Q: The target is a WYL domain-containing protein from Staphylococcus aureus: MHLQELESKFIKKMYIDPLLSTNRIFEKLKMTIKLRVHESIVERLLDFCDYDSFRQENNRYYVVDFPFIDNSYYFGLILSFGDKCEVIEPTEIRNKMKQTIKKMADNYK
The starting binder is a nanobody: QVQLQESGGGLVQAGGSLRLSCAASGSTFFIFFMGWYRQAPGKQREFVAISLSDTTYYAGSVKGRFTISRDNAKNTVYLQMNSLEPEDTAVYYCNVGSLRQNYWGQGTQVTVSA

Computed backbone of the complex, before any changes:
């Protein structure tokens, strides 16, 4: 079985009306998550959200309302910030992140 | 400053196949989605396919005939078009971006002759 055949088995396919826009798809998938972020990554996050989405929590941390889609790409983005970024809400996304990190940690035992 | 380069268009007989490619370069921004639209003469631009990593979406009119795929290491998206029909004749446009901003390619002509 070629790698491409395996990938096609695991990627969901959806069929939609061609008159629908990409924005319509995003409206259905898009959610907002609450992040606690270290000040050192604030500038990096401005590629994804506006400055007024940040609320200073203390001298070193901000809380930010962050646009998100529950898929592997956005989880990977959040993980790329390492220990500088924590998912606070919603609980479902926070728990998925915790499970992913636990599995990652098991790779280094 | 993202630059998009489409390739792979051309003239093909009905029943034939083509593979379109679109490579994104020059970017310092996050590319979340990559997709394809098309515009036939005198018609509005219409959705063909989009890849969101774990999920792909297709227009019903291309069901079973077109396959979108992407190579994230190369920032490149592909559209494999099989069983082409004259009604697939259009300029095909690459569209890539994030939830904040997106970019369009210049388009590549696909012509399917009877």
């Amino acid at each position: 079985m070629h790698l491409q055949e395996l990938e096609s088995k695991f990627i969901k396919k959806m069929y939609i009306d061609p008159l629908l826009s990409t924005n319509r798809i995003f409206e259905k998938l898009k959610m907002t998550i609450k992040l606690r972020v270290h000040e050192s990554i604030v500038e990096r996050l401005l590629d994804f959200c506006d400055y007024d989405s940040f609320r200073q929590e203390n001298n070193r941390y901000y809380v930010v309302d962050f646009p998100f889609i529950d898929n592997s790409y956005y989880f990977g983005l959040i993980l790329s910030f390492g220990d500088k970024c924590e998912v606070i809400e919603p609980t479902e996304i926070r728990n998925k992140m915790k499970q992913t990190i636990k599995k990652m940690a098991d790779n280094y035992k | 400053q993202v630059q998009l380069q489409e390739s792979g268009g051309g003239l093909v007989q009905a029943g034939g196949s083509l593979r379109l490619s679109c490579a994104a370069s020059g970017s310092t921004f996050f590319i979340f989605f990559m997709g394809w639209y098309r515009q036939a003469p005198g018609k509005q631009r219409e959705f063909v396919a989009i890849s969101l990593s774990d999920t792909t979406y297709y227009a019903g009119s291309v069901k079973g005939r077109f396959t979108i795929s992407r190579d994230n290491a190369k920032n490149t998206v592909y559209l494999q078009m099989n069983s082409l029909e004259p009604e697939d004749t259009a300029v095909y446009y690459c569209n890539v971006g994030s939830l904040r901003q997106n970019y369009w390619g210049q388009g590549t002509q696909v012509t399917v002759s009877a």
How does it sit on the target?

A: With each chain numbered sequentially, not by an antibody scheme, binder Phe32 in CDR1 and Leu99 in CDR3 share a hydrophobic patch formed by target Phe26, Ile69 and Tyr74. In CDR2, Ser53 and Asp54 hydrogen-bond to target Ser72, and the following stretch runs along target residues 12 to 16. Binder Arg100 forms a salt bridge with target Asp50. All structures and binding changes here are computed predictions, unconfirmed by measurement.

Q: If the Asp54Leu+Thr55Glu variant were built, would it beat this starting template at binding?

A: Probably not; it is predicted to fall far short. In the template, binder Asp54 hydrogen-bonds to the side chain and backbone of target Ser72, and binder Thr55 rests against target Lys12. The variant has no reliable placement. Leucine's side chain cannot form hydrogen bonds, which may contribute. The template stays.

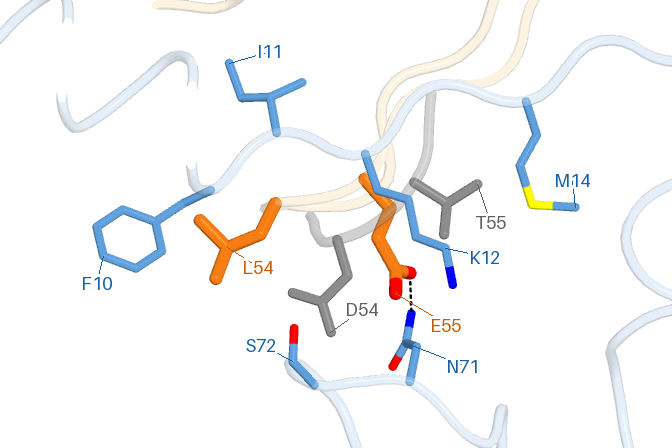
Asp54Leu+Thr55Glu, with old side chains gray, new ones orange, and target residues, including Lys12, Asn71 and Ser72, blue. In every panel, a dashed line is a polar contact in that particular model; a bond that most other predictions lack is treated as absent in the text.

Q: Does Thr55Ser+Asn102Gln make it a weaker binder?

A: No, it is predicted to be stronger, and it becomes the template. Binder Ser55 gives up threonine's contact with target Lys12, while the longer Gln102 in CDR3 just reaches target Thr22, Asn23 and Phe26. Elsewhere, binder Phe33 gains contact with target Thr22, binder Ser53 hydrogen-bonds to target Asn71, and binder Leu52 leaves target Phe26. The benefit may come from this resettling, but neither edit can be credited alone.

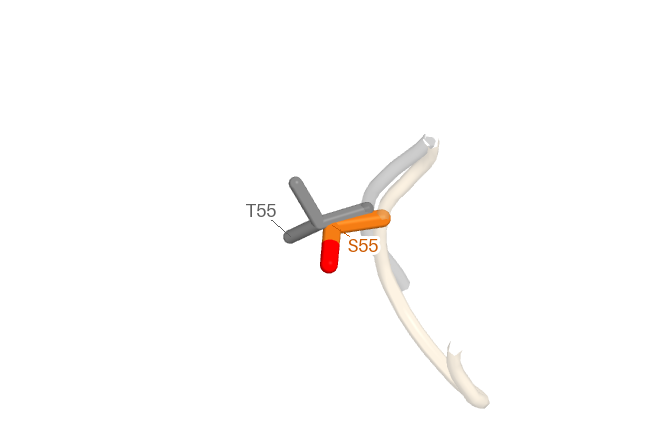
Thr55Ser, with no target residue near enough to draw.

Q: Does Asn95Trp+Leu99Met help or hurt?

A: It hurts predicted binding badly, so the template stands. In CDR3, Asn95 only grazes target Thr22, whereas tryptophan lies against both Leu19 and Thr22. Binder Met99 keeps target Pro67, Ile69 and Tyr74 but loses leucine's contacts with Phe26 and Lys30. Branched leucine may fit this patch better, or the bulky tryptophan may disturb the fit.

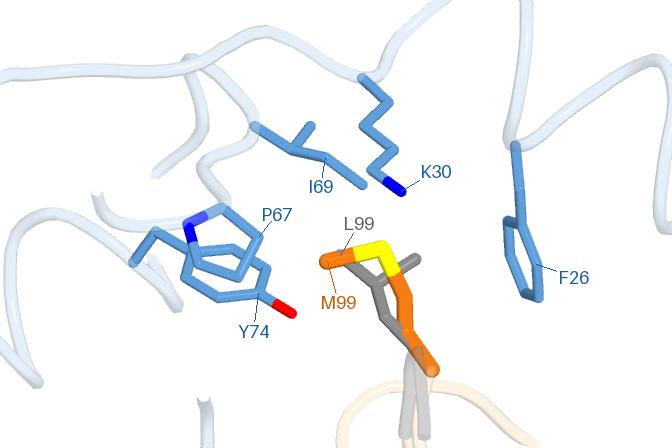
Leu99Met with target Phe26, Lys30, Pro67, Ile69 and Tyr74.

Q: How does predicted affinity change with Ser98Arg+Leu99Asn?

A: Predicted affinity falls sharply, and both edits are dropped. Binder Ser98 only brushes target Phe26, but binder Leu99 sits in the hydrophobic patch. No dependable complex emerges for the variant. Burying a polar asparagine there is plausibly costly, and the large arginine may add strain.

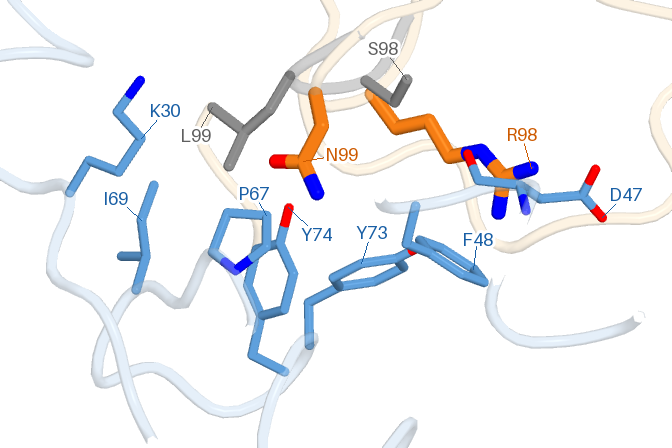
Ser98Arg+Leu99Asn with target residues including Asp47, Phe48, Ile69 and Tyr74.

Q: Is Phe33His+Tyr58Trp better, worse or a tie?

A: Worse, by prediction, so the template holds. His33 in CDR1 touches target Thr22 and Phe26, as phenylalanine does. Tyr58 in CDR2 has no lasting contact in this template, and tryptophan merely skims target Met14, Tyr15 and Ile16. Binder Ile50 loses target Phe26, though other contacts appear, including a hydrogen bond from binder Asn95 to target Thr22. These mixed changes do not clearly explain the decline.

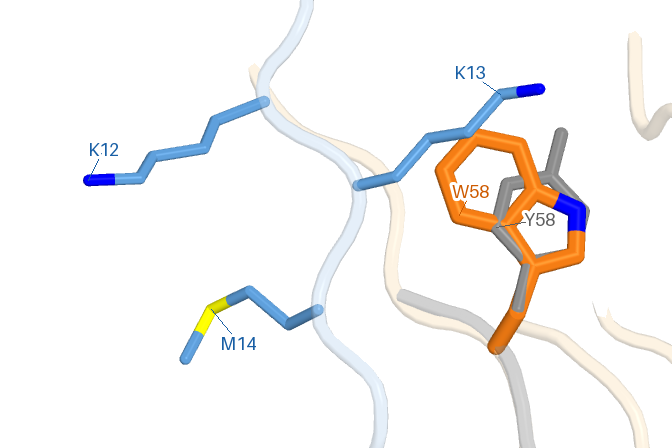
Tyr58Trp with target Lys12, Lys13 and Met14.

Q: Summarise what Phe30Tyr+Asp54Ser does to binding.

A: Greatly reduced binding is predicted, and neither edit is kept. In the template, binder Phe30 leans on target Asp47 and Phe48, and binder Asp54 bonds to target Ser72. The variant cannot be placed with confidence. Serine may be too short to preserve those bonds, though tyrosine's added hydroxyl could also interfere.

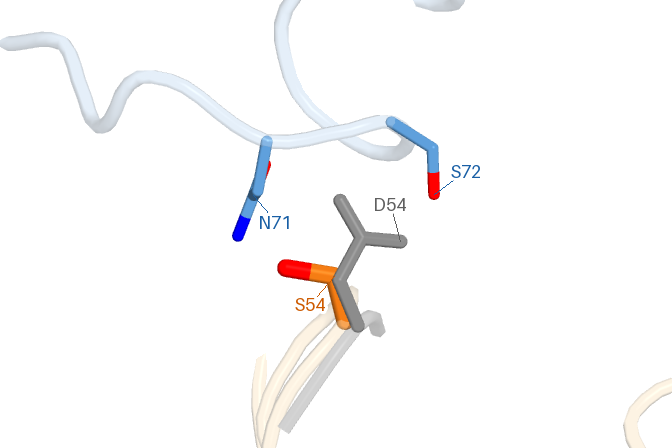
Asp54Ser with target Asn71 and Ser72.

Q: Would Tyr58Arg+Leu99Phe, if built, outdo the template?

A: Probably not; it is expected to bind less well and is set aside. Neither side chain at binder position 58 holds a target contact. Binder Phe99 meets the same target residues as leucine, and the backbone of binder Phe29 gains a hydrogen bond to target Tyr73. The contacts leave this loss unexplained.

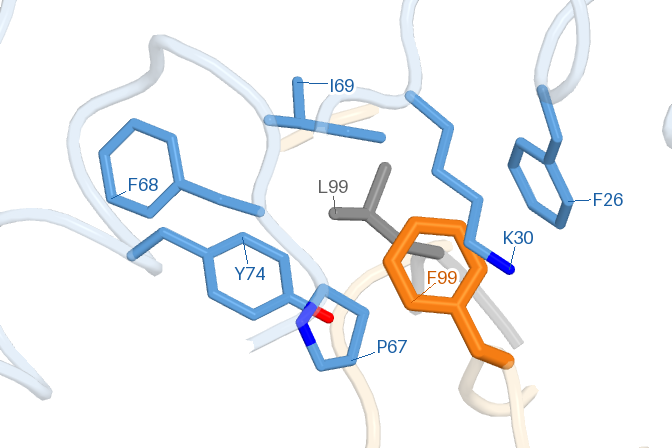
Leu99Phe with target residues including Phe26, Pro67, Ile69 and Tyr74.

Q: Does Tyr57Arg+Leu99Pro weaken the binder?

A: Yes, it is modelled as far weaker, so the template remains. Tyr57 in CDR2 normally covers target Ile25, and binder Leu99 fills the patch around target Ile69. The variant's position is unresolved. Arginine would bring charge to a nonpolar contact, while proline would shorten the side chain and constrain CDR3; either could be responsible.

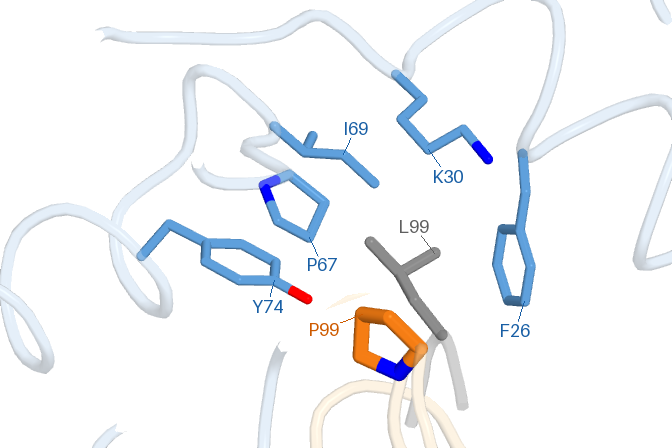
Leu99Pro with target Phe26, Lys30, Pro67, Ile69 and Tyr74.

Q: Does Phe32Leu+Leu99Asp help or hurt?

A: It hurts severely in the prediction and is discarded. Both original binder residues press against target Phe26, Ile69 and Tyr74, and no trustworthy arrangement emerges without them. Removing an aromatic ring while adding a negative charge probably suits this oily surface poorly.

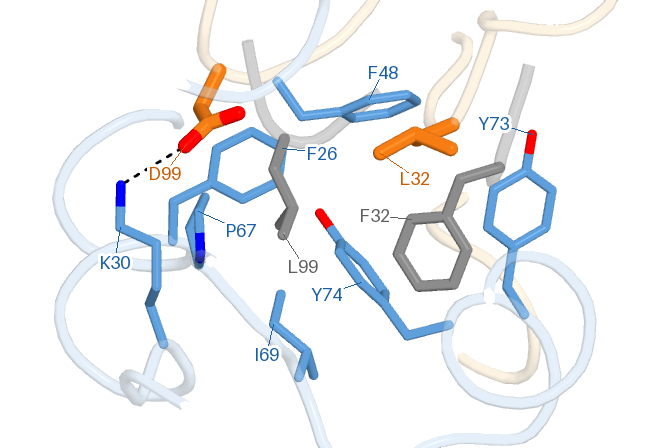
Phe32Leu+Leu99Asp with target residues including Phe26, Ile69, Tyr73 and Tyr74.

Q: Describe the change in predicted affinity from Phe33Met+Tyr58Gln.

A: Predicted affinity drops steeply, leaving the template in place. Binder Phe33 lies against target Thr22 and Phe26, while binder Tyr58 has no stable partner. The new contacts are too uncertain to read. Losing the ring at 33 is a plausible cause, but this round does not isolate it.

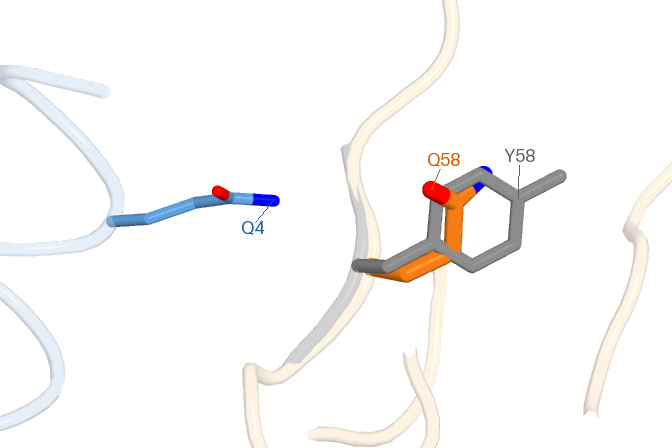
Tyr58Gln with target Gln4.

Q: Tag Phe32Trp+Tyr57Trp as better, worse or a tie.

A: Worse, by a wide predicted margin, so neither edit carries forward. Binder Phe32 nestles among target Phe26, Ile69, Tyr73 and Tyr74, and binder Tyr57 meets target Ile25. The variant finds no convincing fit. Both sites remain aromatic, which suggests that at least one cannot accommodate the larger ring system.

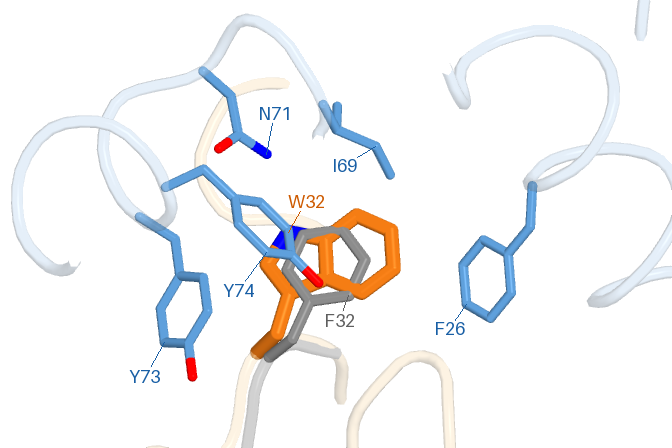
Phe32Trp with target Phe26, Ile69, Asn71, Tyr73 and Tyr74.

Q: What is the binding consequence of Phe32Lys+Ser53Leu?

A: Much reduced binding is expected, and the template is unchanged. Binder Ser53 hydrogen-bonds to target Asn71, Ser72 and the backbone of Tyr73. Leucine lacks its hydroxyl, and lysine would put charge into the aromatic surroundings of binder Phe32. Both are likely liabilities, though there is no reliable variant structure to show it.

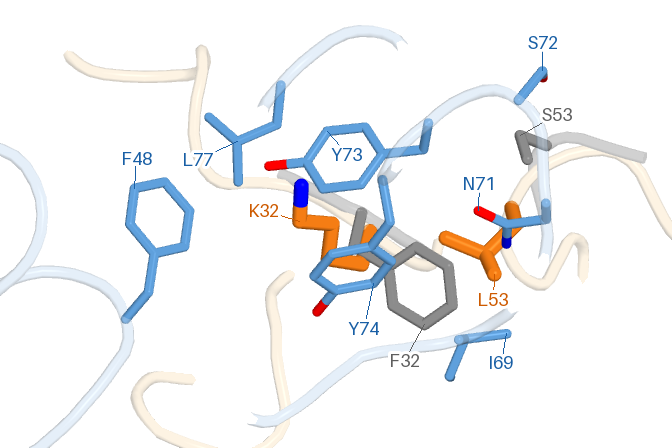
Phe32Lys+Ser53Leu with target residues including Asn71, Ser72, Tyr73 and Tyr74.

Q: Assuming Ser55Ile+Gln102Asn were built, would it beat the template?

A: Probably not; it is computed to fall far behind and is not kept. Binder Ser55 has no steady partner, binder Gln102 lightly touches target Thr22, Asn23 and Phe26, and the variant's placement is uncertain. Such sparse contacts explain little. With Asn102 restored, only Ile55 differs from the starting binder, hinting that a larger hydrophobic residue is unwelcome there.

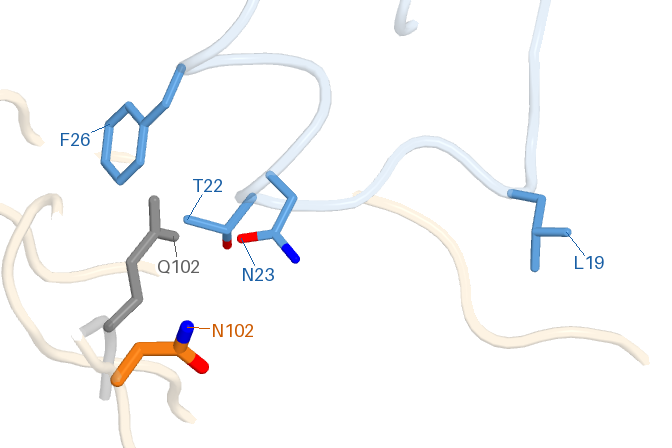
Gln102Asn with target Leu19, Thr22, Asn23 and Phe26.

Q: Is the binder weaker with Phe32Lys+Leu99Thr?

A: Yes, far weaker by prediction, so the template stays. Both residues that share target Phe26, Ile69 and Tyr74 are replaced, one by a charged side chain and one by a small polar one. No credible complex results, presumably because the patch loses its hydrophobic partners.

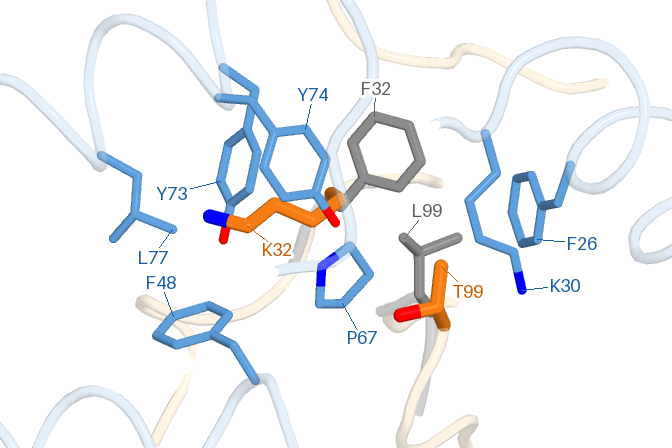
Phe32Lys+Leu99Thr with target residues including Phe26, Pro67, Tyr73 and Tyr74.

Q: Does Phe30Ser+Ser98Asn help or hurt?

A: It helps predicted binding and becomes the template. Ser30 in CDR1 keeps contact with target Phe48 but releases Asp47. Where binder Ser98 only brushes target Phe26, asparagine hydrogen-bonds to the backbone of target Asp47 and rests on Phe48. Binder Leu99 adds contact with target Phe68 and a backbone hydrogen bond to target Tyr74, while binder Asp54 leaves target Asn71. Shrinking residue 30 may make room for Asn98, although their effects are not separated.

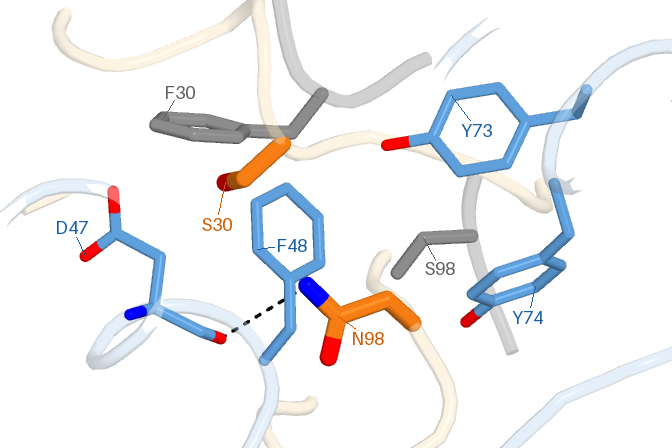
Phe30Ser+Ser98Asn with target Asp47, Phe48, Tyr73 and Tyr74.

Q: What happens to predicted affinity with Phe29Ser+Gln101Arg?

A: Predicted affinity rises, and both edits join the template. Ser29 in CDR1 loses the ring's contact with target Phe48 but keeps the backbone hydrogen bond to target Tyr73. In CDR3, Gln101 simply touches target Asp47, whereas arginine forms a salt bridge with it and hydrogen-bonds to the backbone of target Leu46. That charge pairing plausibly drives the gain, though Ser29 may contribute.

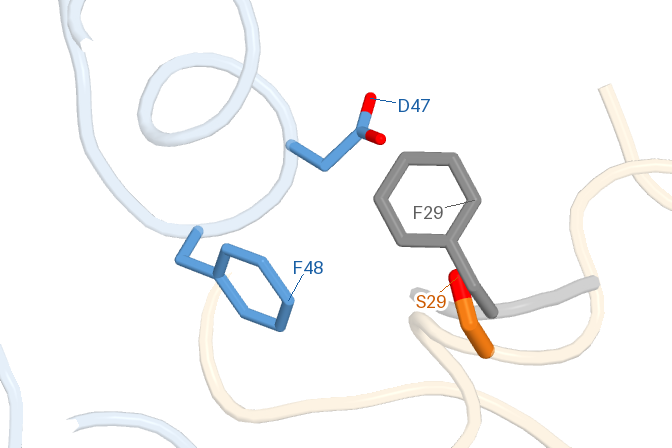
Phe29Ser with target Asp47 and Phe48.

Q: Which design is best overall?

A: The one carrying Phe29Ser+Phe30Ser+Thr55Ser+Ser98Asn+Gln101Arg+Asn102Gln, which is predicted to bind far better than the start and has a confidently modelled interface: QVQLQESGGGLVQAGGSLRLSCAASGSTSSIFFMGWYRQAPGKQREFVAISLSDSTYYAGSVKGRFTISRDNAKNTVYLQMNSLEPEDTAVYYCNVGNLRRQYWGQGTQVTVSA

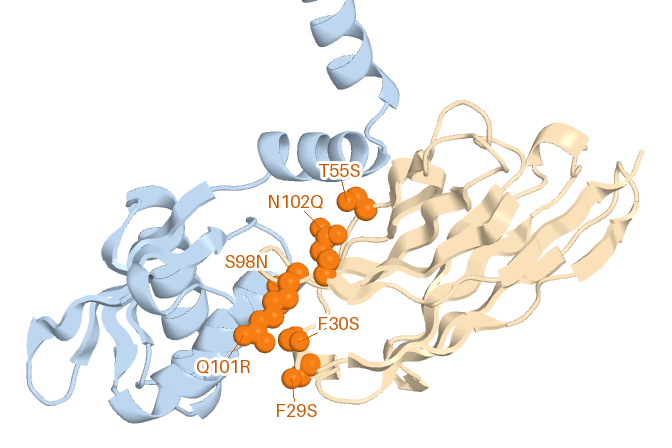
The whole final complex, with the target pale blue, the binder pale orange, and side chains that differ from the start as orange spheres.

Q: What does this target want from a binder?

A: The predictions favor a closely fitted hydrophobic center: binder Phe32 and Leu99 on target Phe26, Ile69 and Tyr74, supported by binder Phe33 on target Phe26 and binder Tyr57 on target Ile25. Around it they favor short hydrogen-bonding side chains, with binder Ser53 and Asp54 facing target Ser72 and binder Asn98 reaching the backbone of target Asp47. Binder Arg100 and Arg101 supply positive charge for target Asp50 and Asp47, and small serines suffice at binder positions 29 and 30.

They disfavor charged, polar or reshaped replacements at binder positions 32 and 99, loss of the polar groups at 53 and 54, and probably hydrophobic bulk at 55. Since every round pairs its edits, these preferences for single positions remain inferences.